The target is a bacterial dihydrofolate reductase, the enzyme that reduces dihydrofolate to tetrahydrofolate. The binding site combines a helical stretch, bearing hydrophobic side chains and arginines, with neighboring loops.

Target sequence: MITIIVAIDRNNGIGYNNRLLAHIPGDLRRFREITMGHCLIMGKNTWESLPNRPLAGRKNIVLTDDERDYFSGAERALSIDEALGLCDPGREIFIMGGGSVYRQFLPKADRLMVTHIHREYQADTFFPKIDPKEWYVSEQEDFFSEDPSELSFSYTTYLRRR

Starting sequence of the 93-residue minibinder: GDEELEAFGRKPLDEIQDVQDELQFGLMPPSVDEEKVYRILAAMAKRQIREIKRKFGGEEAEKLIREYEALLKDLEAAAERARERKEEEERRQ

Co-folded model of the target and the binder:
């Protein structure tokens, strides 16, 4: 199973200057609980943005087009098929960005686990439109706050229409 | 019972892992000595292993001890990588 896991704002923004748009309470714990023991596929920029790498307890796979790249603690992949082939049988595959990697894997993904941030941010990287003709909401959990200092967001799981 | 094991063992495990996540994603203030934080977390994990072994038995306690042992190994490795990065940065300056 190939799952894209991503946080996006109201305009599908993912990041700005290689940084996440917002810190969502509990989102890192949720990410860890979902992905632990499985495979993570990410792009070079996302890998380089992690101050401590690899991400513990998961097989880190870094997609790049530069055959000279080396990523200590991770597997390098030069193609989507190579990246998918590096994951051990029986483990799930999670795509964690950035924008180019999301676009490349979207046609192959079975599931989208999306954190919808109910705010607009300045962004220079965007997630593709989630087409309702291709994807349906299988689960959604809303976290709305009346406190303006607290962020409102939703965890939405999309499954591909078959 | 299971409620005591959950509160004594699993909640602190989650809390240690939350701090580990913050370190890995760069959410700690720049003034934080990352090696020291990893070593503190490792010491906490070691203490938890001893206390769970002393206070609890059974398969659920054994599973939790194995989780702490894996975490401890990761924390010690992360502490060492953090020490090496700090030393390399100092040599380059």
């Amino acid at each position: 199973m190939i799952t894209i896991i991503v946080a996006i704002d109201r305009n599908n923004g993912i990041g700005y200057n290689n940084r996440l748009l917002a810190h969502i309470p509990g989102d890192l714990r949720r990410f860890r609980e979902i992905t632990m023991g499985h495979c993570l596929i990410m792009g070079k920029n996302t890998w380089e943005s992690l101050p401590n790498r690899p991400l513990a307890g998961r097989k880190n796979i870094v997609l790049t087009d530069d055959e000279r790249d080396y990523f200590s603690g991770a597997e390098r992949a030069l193609s989507i098929d190579e990246a998918l082939g590096l994951c051990d049988p029986g483990r799930e595959i999670f795509i964690m960005g950035g924008g180019s990697v999301y676009r490349q894997f979207l046609p192959k993904a079975d599931r989208l686990m999306v954190t919808h941030i109910h705010r607009e941010y300045q962004a220079d990287t965007f997630f593709p439109k989630i087409d309702p003709k291709e994807w349906y909401v299988s689960e959604q959990e809303d976290f709305f706050s009346e406190d303006p200092s607290e962020l409102s967001f939703s965890y939405t799981t999309y499954l591909r229409r078959r | 019972g299971d409620e005591e094991l959950e509160a004594f063992g699993r909640k602190p495990l989650d809390e240690i892992q939350d701090v580990q996540d913050e370190l890995q994603f760069g959410l700690m203030p720049p003034s934080v000595d990352e090696e020291k934080v990893y070593r503190i977390l490792a010491a906490m994990a070691k203490r938890q292993i001893r206390e769970i072994k002393r206070k609890f038995g059974g398969e659920e306690a054994e599973k939790l001890i194995r989780e702490y042992e894996a975490l401890l190994k990761d924390l010690e490795a992360a502490a060492e990588r953090a020490r090496e990065r700090k030393e390399e940065e100092e040599r380059r300056q």

All structures, and all judgments of whether a change strengthens, weakens or maintains binding, come from computation rather than measurement. Each step is made on, and compared with, the baseline, meaning the best design so far.

## Step 1: Glu15

Replacing binder Glu15 with Asp is predicted to be neutral. Glu15, in helix 1, only grazes target Arg29, whereas the shorter Asp forms a salt bridge with it. The new charge pair brings no evident advantage, and Glu15 stays.

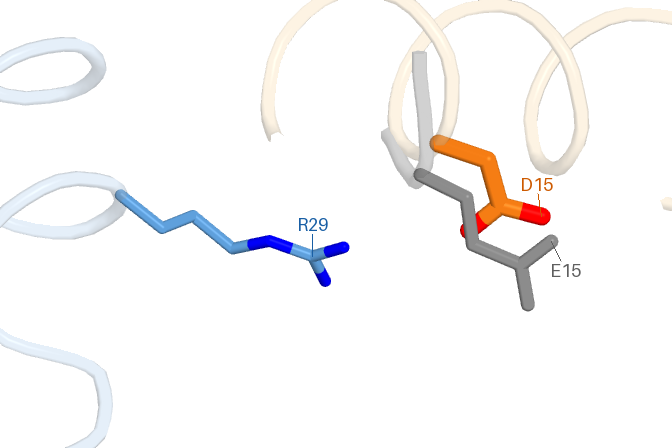
Glu15 to Asp beside target Arg29, with the old side chain in gray, the new one in orange and target residues in blue. Dashes in these pictures mark polar contacts in a single prediction; the text goes by what most predictions agree on, which may be fewer bonds.

## Step 2: Arg81

Arg81 to Lys, in binder helix 3, leaves predicted affinity about the same. Arg lightly touches target Arg53, and Lys keeps the positive charge while brushing Arg53 and Pro54. Neither engages this loop closely here, and the baseline is unchanged.

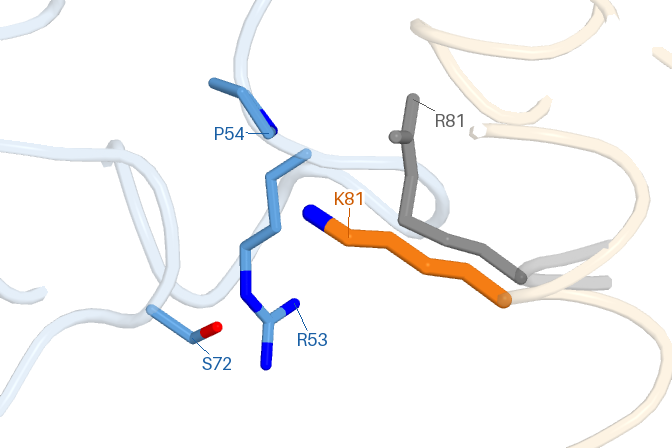
Arg81 to Lys, with target Arg53, Pro54 and Ser72.

## Step 3: Asp18, Asp21 and Gly26

With binder Asp18 to Leu, Asp21 to Trp and Gly26 to Phe together, the modelled interface deteriorates. In the baseline, both helix 1 aspartates form salt bridges with target Arg32; Asp18 also pairs with Arg29, and Asp21 lies against Leu28. Gly26, in a loop, skims target Pro51.

The variant has no reliable pose and is discarded. Losing acidic partners for the arginines is a plausible cause, but the added bulk could also contribute.

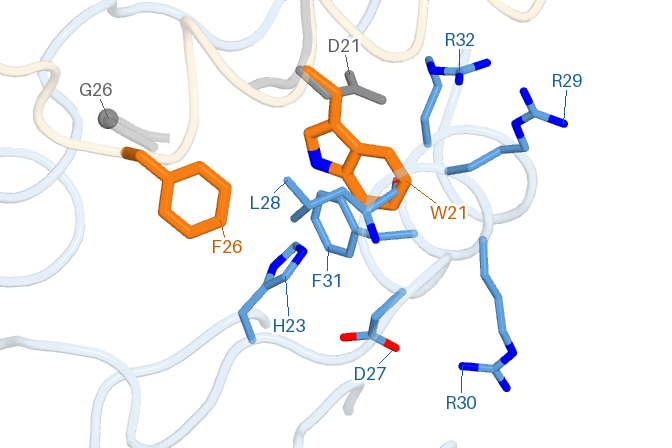
Asp21 to Trp and Gly26 to Phe, overlaid on the earlier design's pose, with target residues including His23, Leu28, Arg29 and Arg32.

## Step 4: Phe25

Phe25 to Met is computed to be unfavorable. The binder's Phe25 extends from helix 1 into a hydrophobic patch formed by target Leu28, Phe31, Leu50 and Leu55. With Met, the binder cannot be placed confidently. A flexible chain probably fills this patch less well than a broad, rigid ring, and Phe25 is retained.

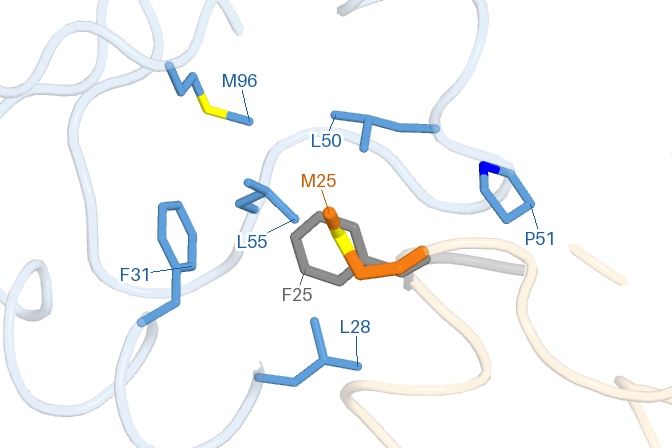
Phe25 to Met among target Leu28, Phe31, Leu50, Pro51, Leu55 and Met96.

## Step 5: Gln24, Pro30 and Glu34

Predicted affinity falls when binder Gln24 to Ile, Pro30 to Glu and Glu34 to Arg are combined. Gln24, in helix 1, rests against target Asn52 and Leu55 and hydrogen-bonds to the Pro54 backbone. Loop residue Pro30 has no consistent target contact, and Glu34 in helix 2 just reaches target Asn52.

Ile cannot make a side-chain hydrogen bond, and Arg reverses a charge, but the pose is uncertain and no single replacement can be blamed. None is kept.

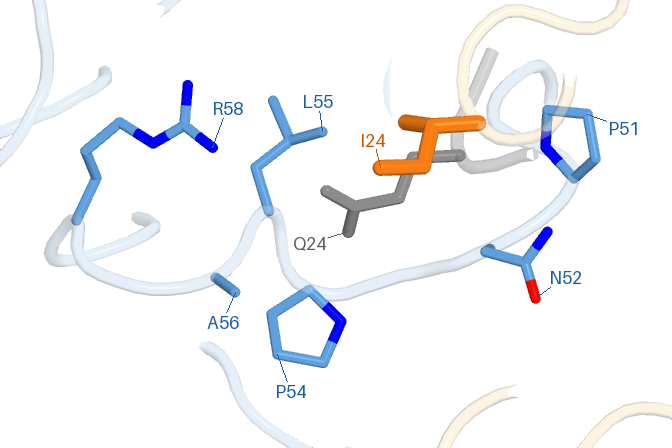
Gln24 to Ile, with target Pro51, Asn52, Pro54, Leu55, Ala56 and Arg58.

## Step 6: Gln24

Gln24 to Ser is predicted to stabilize the complex. The binder gives up its hydrogen bond from this position to the target Pro54 backbone, and Ser makes only light contact with target Leu50, Pro51, Asn52 and Leu55. These sparser contacts do not explain the gain, although a small side chain may let the target loop settle closer. Ser24 enters the baseline.

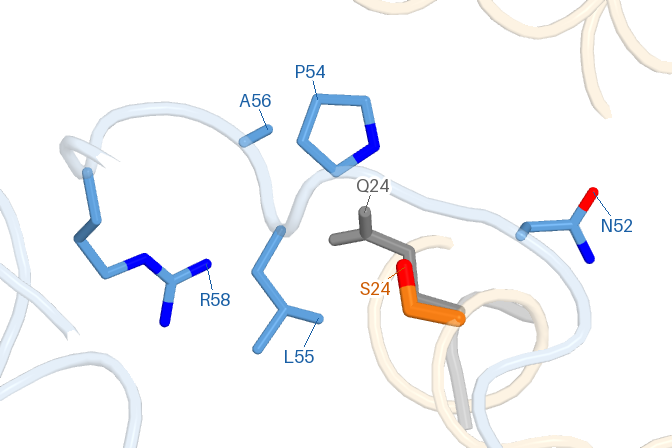
Gln24 to Ser, with target Asn52, Pro54, Leu55, Ala56 and Arg58.

## Step 7: Asp18

Asp18 to Ser is predicted to be strongly deleterious. The binder's Asp18 forms salt bridges with target Arg29 and Arg32, which a short, uncharged Ser cannot reproduce, and no dependable pose remains. This suggests that the charge pairing helps anchor helix 1. Asp18 stays.

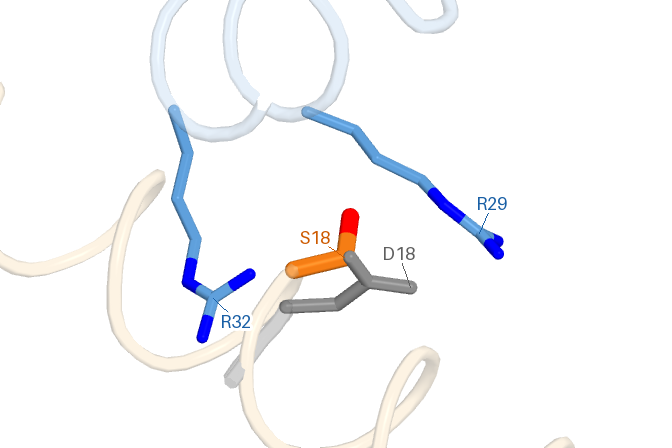
Asp18 to Ser, facing target Arg29 and Arg32.

## Step 8: Tyr38

The modelled interface deteriorates with Tyr38 to Asn in binder helix 2. The Tyr ring lies against target Asn52, which the smaller replacement hardly reaches. Hydrogen bonds to Asn52 from binder Glu34, Arg85 and the Leu23 backbone also disappear, although Ser24 gains packing against Asn52 and a bond to its backbone. The ring may hold Asn52 in position for its other partners, and Tyr38 is kept.

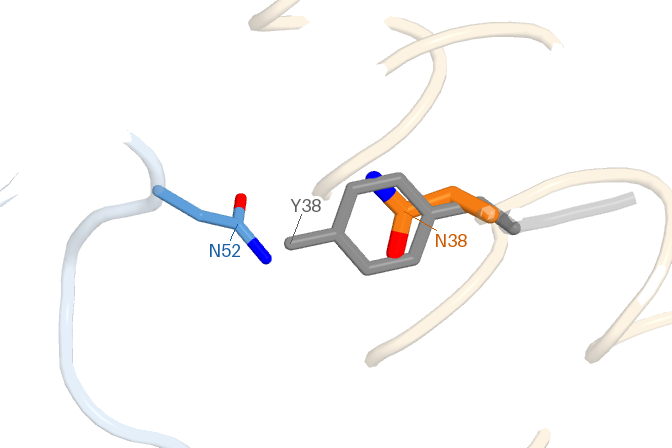
Tyr38 to Asn beside target Asn52.

## Step 9: Gln17, Glu34 and Tyr38

Together, binder Gln17 to Asp, Glu34 to Tyr and Tyr38 to Gln make predicted affinity fall sharply. In the baseline, Gln17 in helix 1 packs against target Arg32 and hydrogen-bonds to it through its own backbone, while Glu34 and Tyr38 both engage target Asn52.

The variant cannot be positioned reliably and is dropped. It alters contacts on both sides of the site, so the cost of each replacement is unresolved.

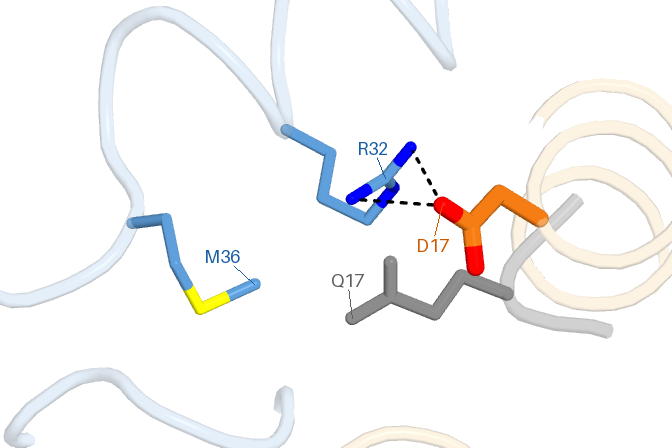
Gln17 to Asp, with target Arg32 and Met36.

## Step 10: Asp14

Asp14 to Ser has no appreciable effect on the modelled interface. Binder Asp14, in helix 1, lies at the fringe of target Arg29 and Arg32, and the Ser hydroxyl hydrogen-bonds to both. The new bonds may simply offset the lost charge attraction. The baseline keeps Asp14.

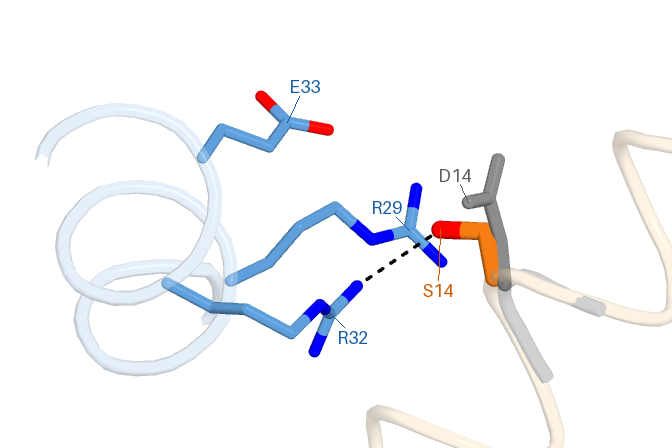
Asp14 to Ser, with target Arg29, Arg32 and Glu33.

## Step 11: Asp18

Binder Asp18 to Arg is predicted to destabilize the complex severely. The replacement removes the salt bridges to target Arg29 and Arg32 and introduces a like charge, leaving the pose uncertain. Repulsion is plausible, but uncharged Ser is also very costly, so loss of the carboxylate is the likely common cause. Asp18 again stays.

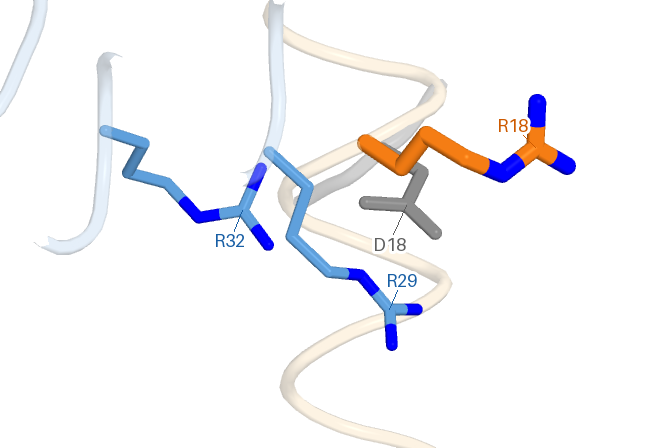
Asp18 to Arg, overlaid on the earlier design's pose, with target Arg29 and Arg32.

## Step 12: Glu34

Glu34 to Asp is computed to be highly favorable. Both binder residues hydrogen-bond to target Asn52, so the contacts alone do not account for so large an effect. Asp is one methylene shorter and may hold that bond with better geometry or less loss of flexibility. Asp34 is carried forward.

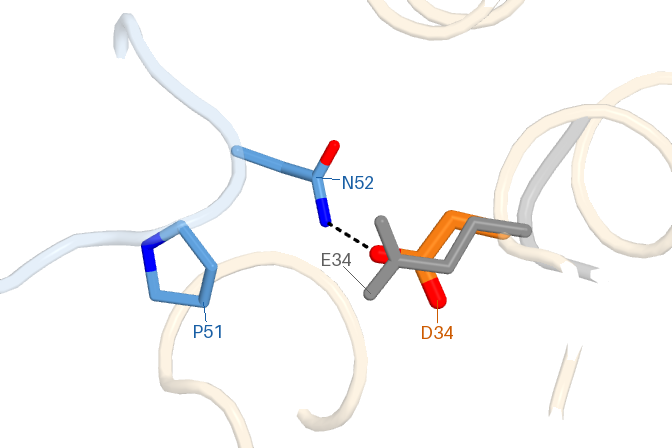
Glu34 to Asp, with target Pro51 and Asn52.

## Step 13: Asp74

Asp74 to Tyr, in binder helix 3, is predicted to be neutral. Both residues pack against target Ala56, and the longer Tyr adds a hydrogen bond to the target Pro54 backbone. That bond yields no clear benefit, and the baseline is unchanged.

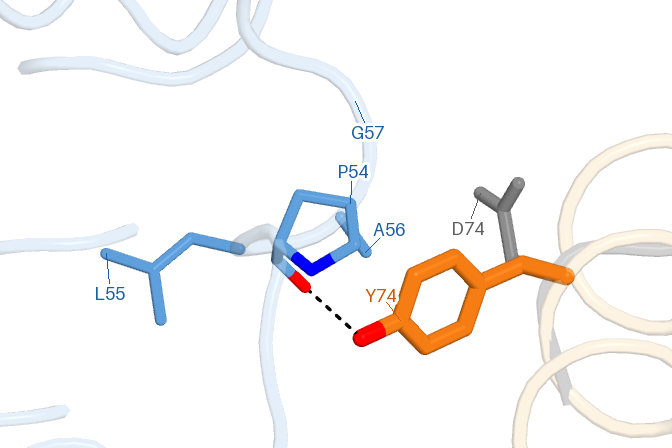
Asp74 to Tyr, with target Pro54, Leu55, Ala56 and Gly57.

## Step 14: Glu60

Predicted affinity holds steady with Glu60 to Asp. This position in binder helix 3 makes no lasting target contact with either residue, and the charge is conserved, consistent with the lack of effect. Glu60 remains.

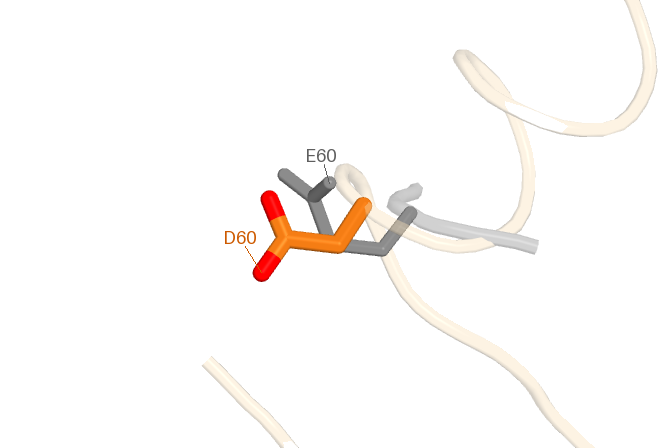
Glu60 to Asp, with no target residue near enough to be drawn.

## Step 15: Asp14

Asp14 to Val leaves the modelled interface about as good as before. Light contact with target Arg29 and Arg32 gives way to nonpolar packing against Arg29. Since Asp, Ser and Val perform similarly, this binder position appears tolerant. The replacement is not adopted.

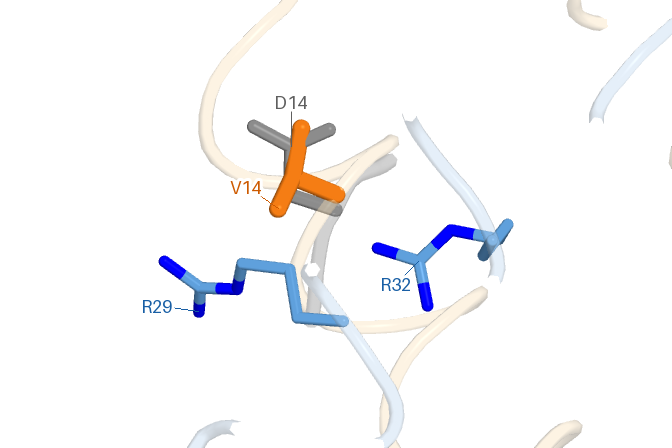
Asp14 to Val, with target Arg29 and Arg32.

## Step 16: Gln20, Leu71 and Asp74

The combination of binder Gln20 to Met, Leu71 to Ala and Asp74 to Tyr is predicted to be beneficial. Position 20 in helix 1 only brushes target Ala56 before and after, and position 71 in helix 3 has no persistent target contact. Tyr74 again packs against target Ala56 and bonds to the Pro54 backbone.

Tyr74 alone is neutral in step 13, so the gain seems to require at least one of the other replacements, perhaps through packing within the binder. All three join the baseline.

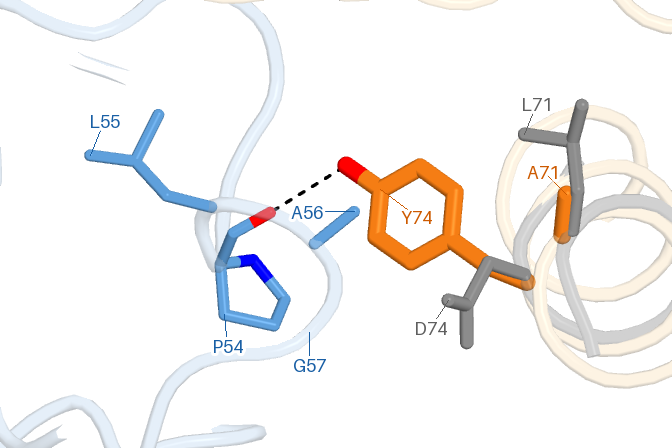
Asp74 to Tyr and Leu71 to Ala, with target Pro54, Leu55, Ala56 and Gly57.

## Step 17: Glu22, Ser24 and Asp34

Binder Glu22 to Pro, Ser24 to Gln and Asp34 to Gln are jointly computed to be very unfavorable. In the baseline, Glu22 grazes target Leu28, Ser24 hydrogen-bonds to the target Asn52 backbone, and Asp34 also bonds to Asn52.

No trustworthy pose emerges. Pro may distort helix 1, and the other replacements remove residues favored in earlier steps, but their effects cannot be separated. The baseline stands.

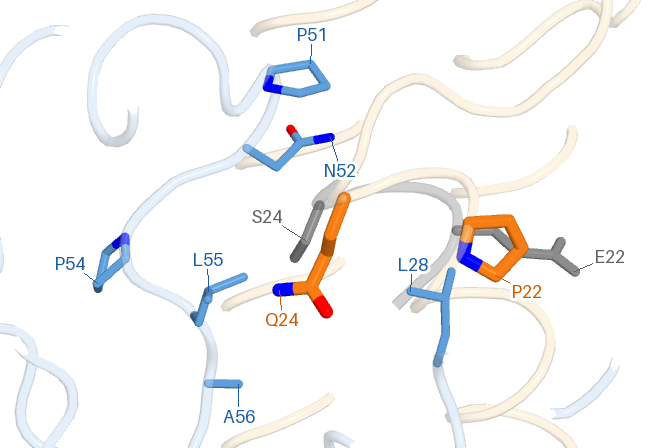
Ser24 to Gln and Glu22 to Pro, with target Leu28, Pro51, Asn52, Pro54, Leu55 and Ala56.

## Step 18: Leu27

Leu27 to Gln, in a binder loop, makes little difference to predicted affinity. Leu packs against target His23 and Leu28, while Gln keeps the Leu28 contact and hydrogen-bonds to His23. The polar contact apparently compensates for the nonpolar one, and Leu27 is retained.

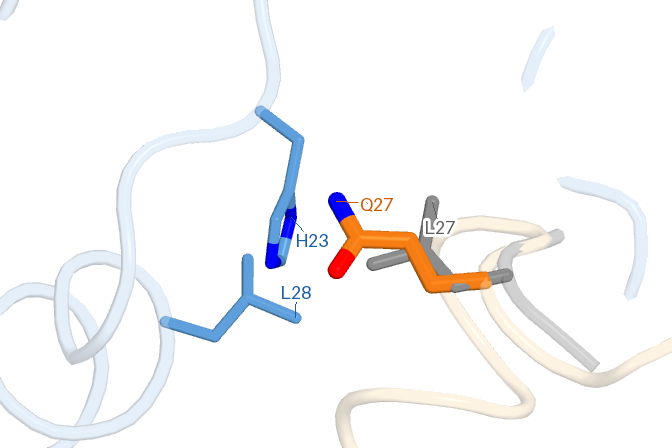
Leu27 to Gln, with target His23 and Leu28.

## Final design and site preferences

The best design is that of step 16, which differs from the start by Gln20 to Met, Gln24 to Ser, Glu34 to Asp, Leu71 to Ala and Asp74 to Tyr. Its interface is modelled with confidence and is predicted to be much better than the starting one.

Final sequence: GDEELEAFGRKPLDEIQDVMDELSFGLMPPSVDDEKVYRILAAMAKRQIREIKRKFGGEEAEKLIREYEAALKYLEAAAERARERKEEEERRQ

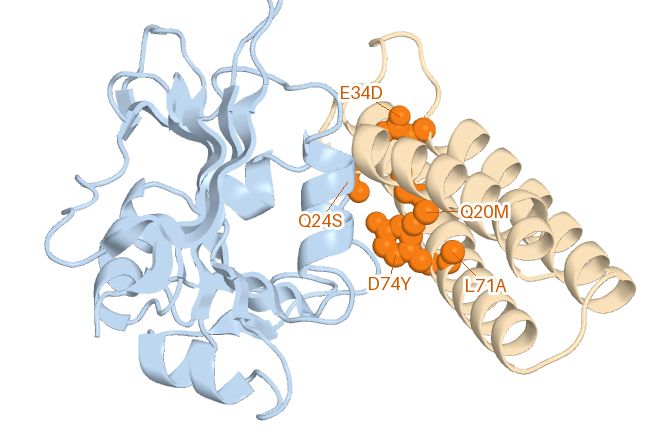
The whole final complex, with the target in pale blue, the binder in pale orange and side chains that differ from the start as orange spheres.

The predictions favor a binder that serves three features of the target. Arg29 and Arg32 call for a carboxylate at binder position 18, with Asp21 and Gln17 also engaging Arg32. The hydrophobic patch of target Leu28, Phe31, Leu50, Leu55 and Met96 prefers aromatic Phe to Met at binder position 25. Around target Asn52, the preferred binder residues are a small Ser at 24, a short acidic Asp at 34 and a Tyr ring at 38, accompanied by hydrogen bonds from Arg85 and the Leu23 backbone.

Binder Met20, Ala71 and Tyr74 are supported only as a group, and positions 14, 15, 27, 60 and 81 tolerate the replacements tried. The predictions argue against neutralizing or reversing the charge at binder position 18, giving up the rings at 25 or 38, and assuming that an extra hydrogen bond or salt bridge at the periphery will strengthen binding.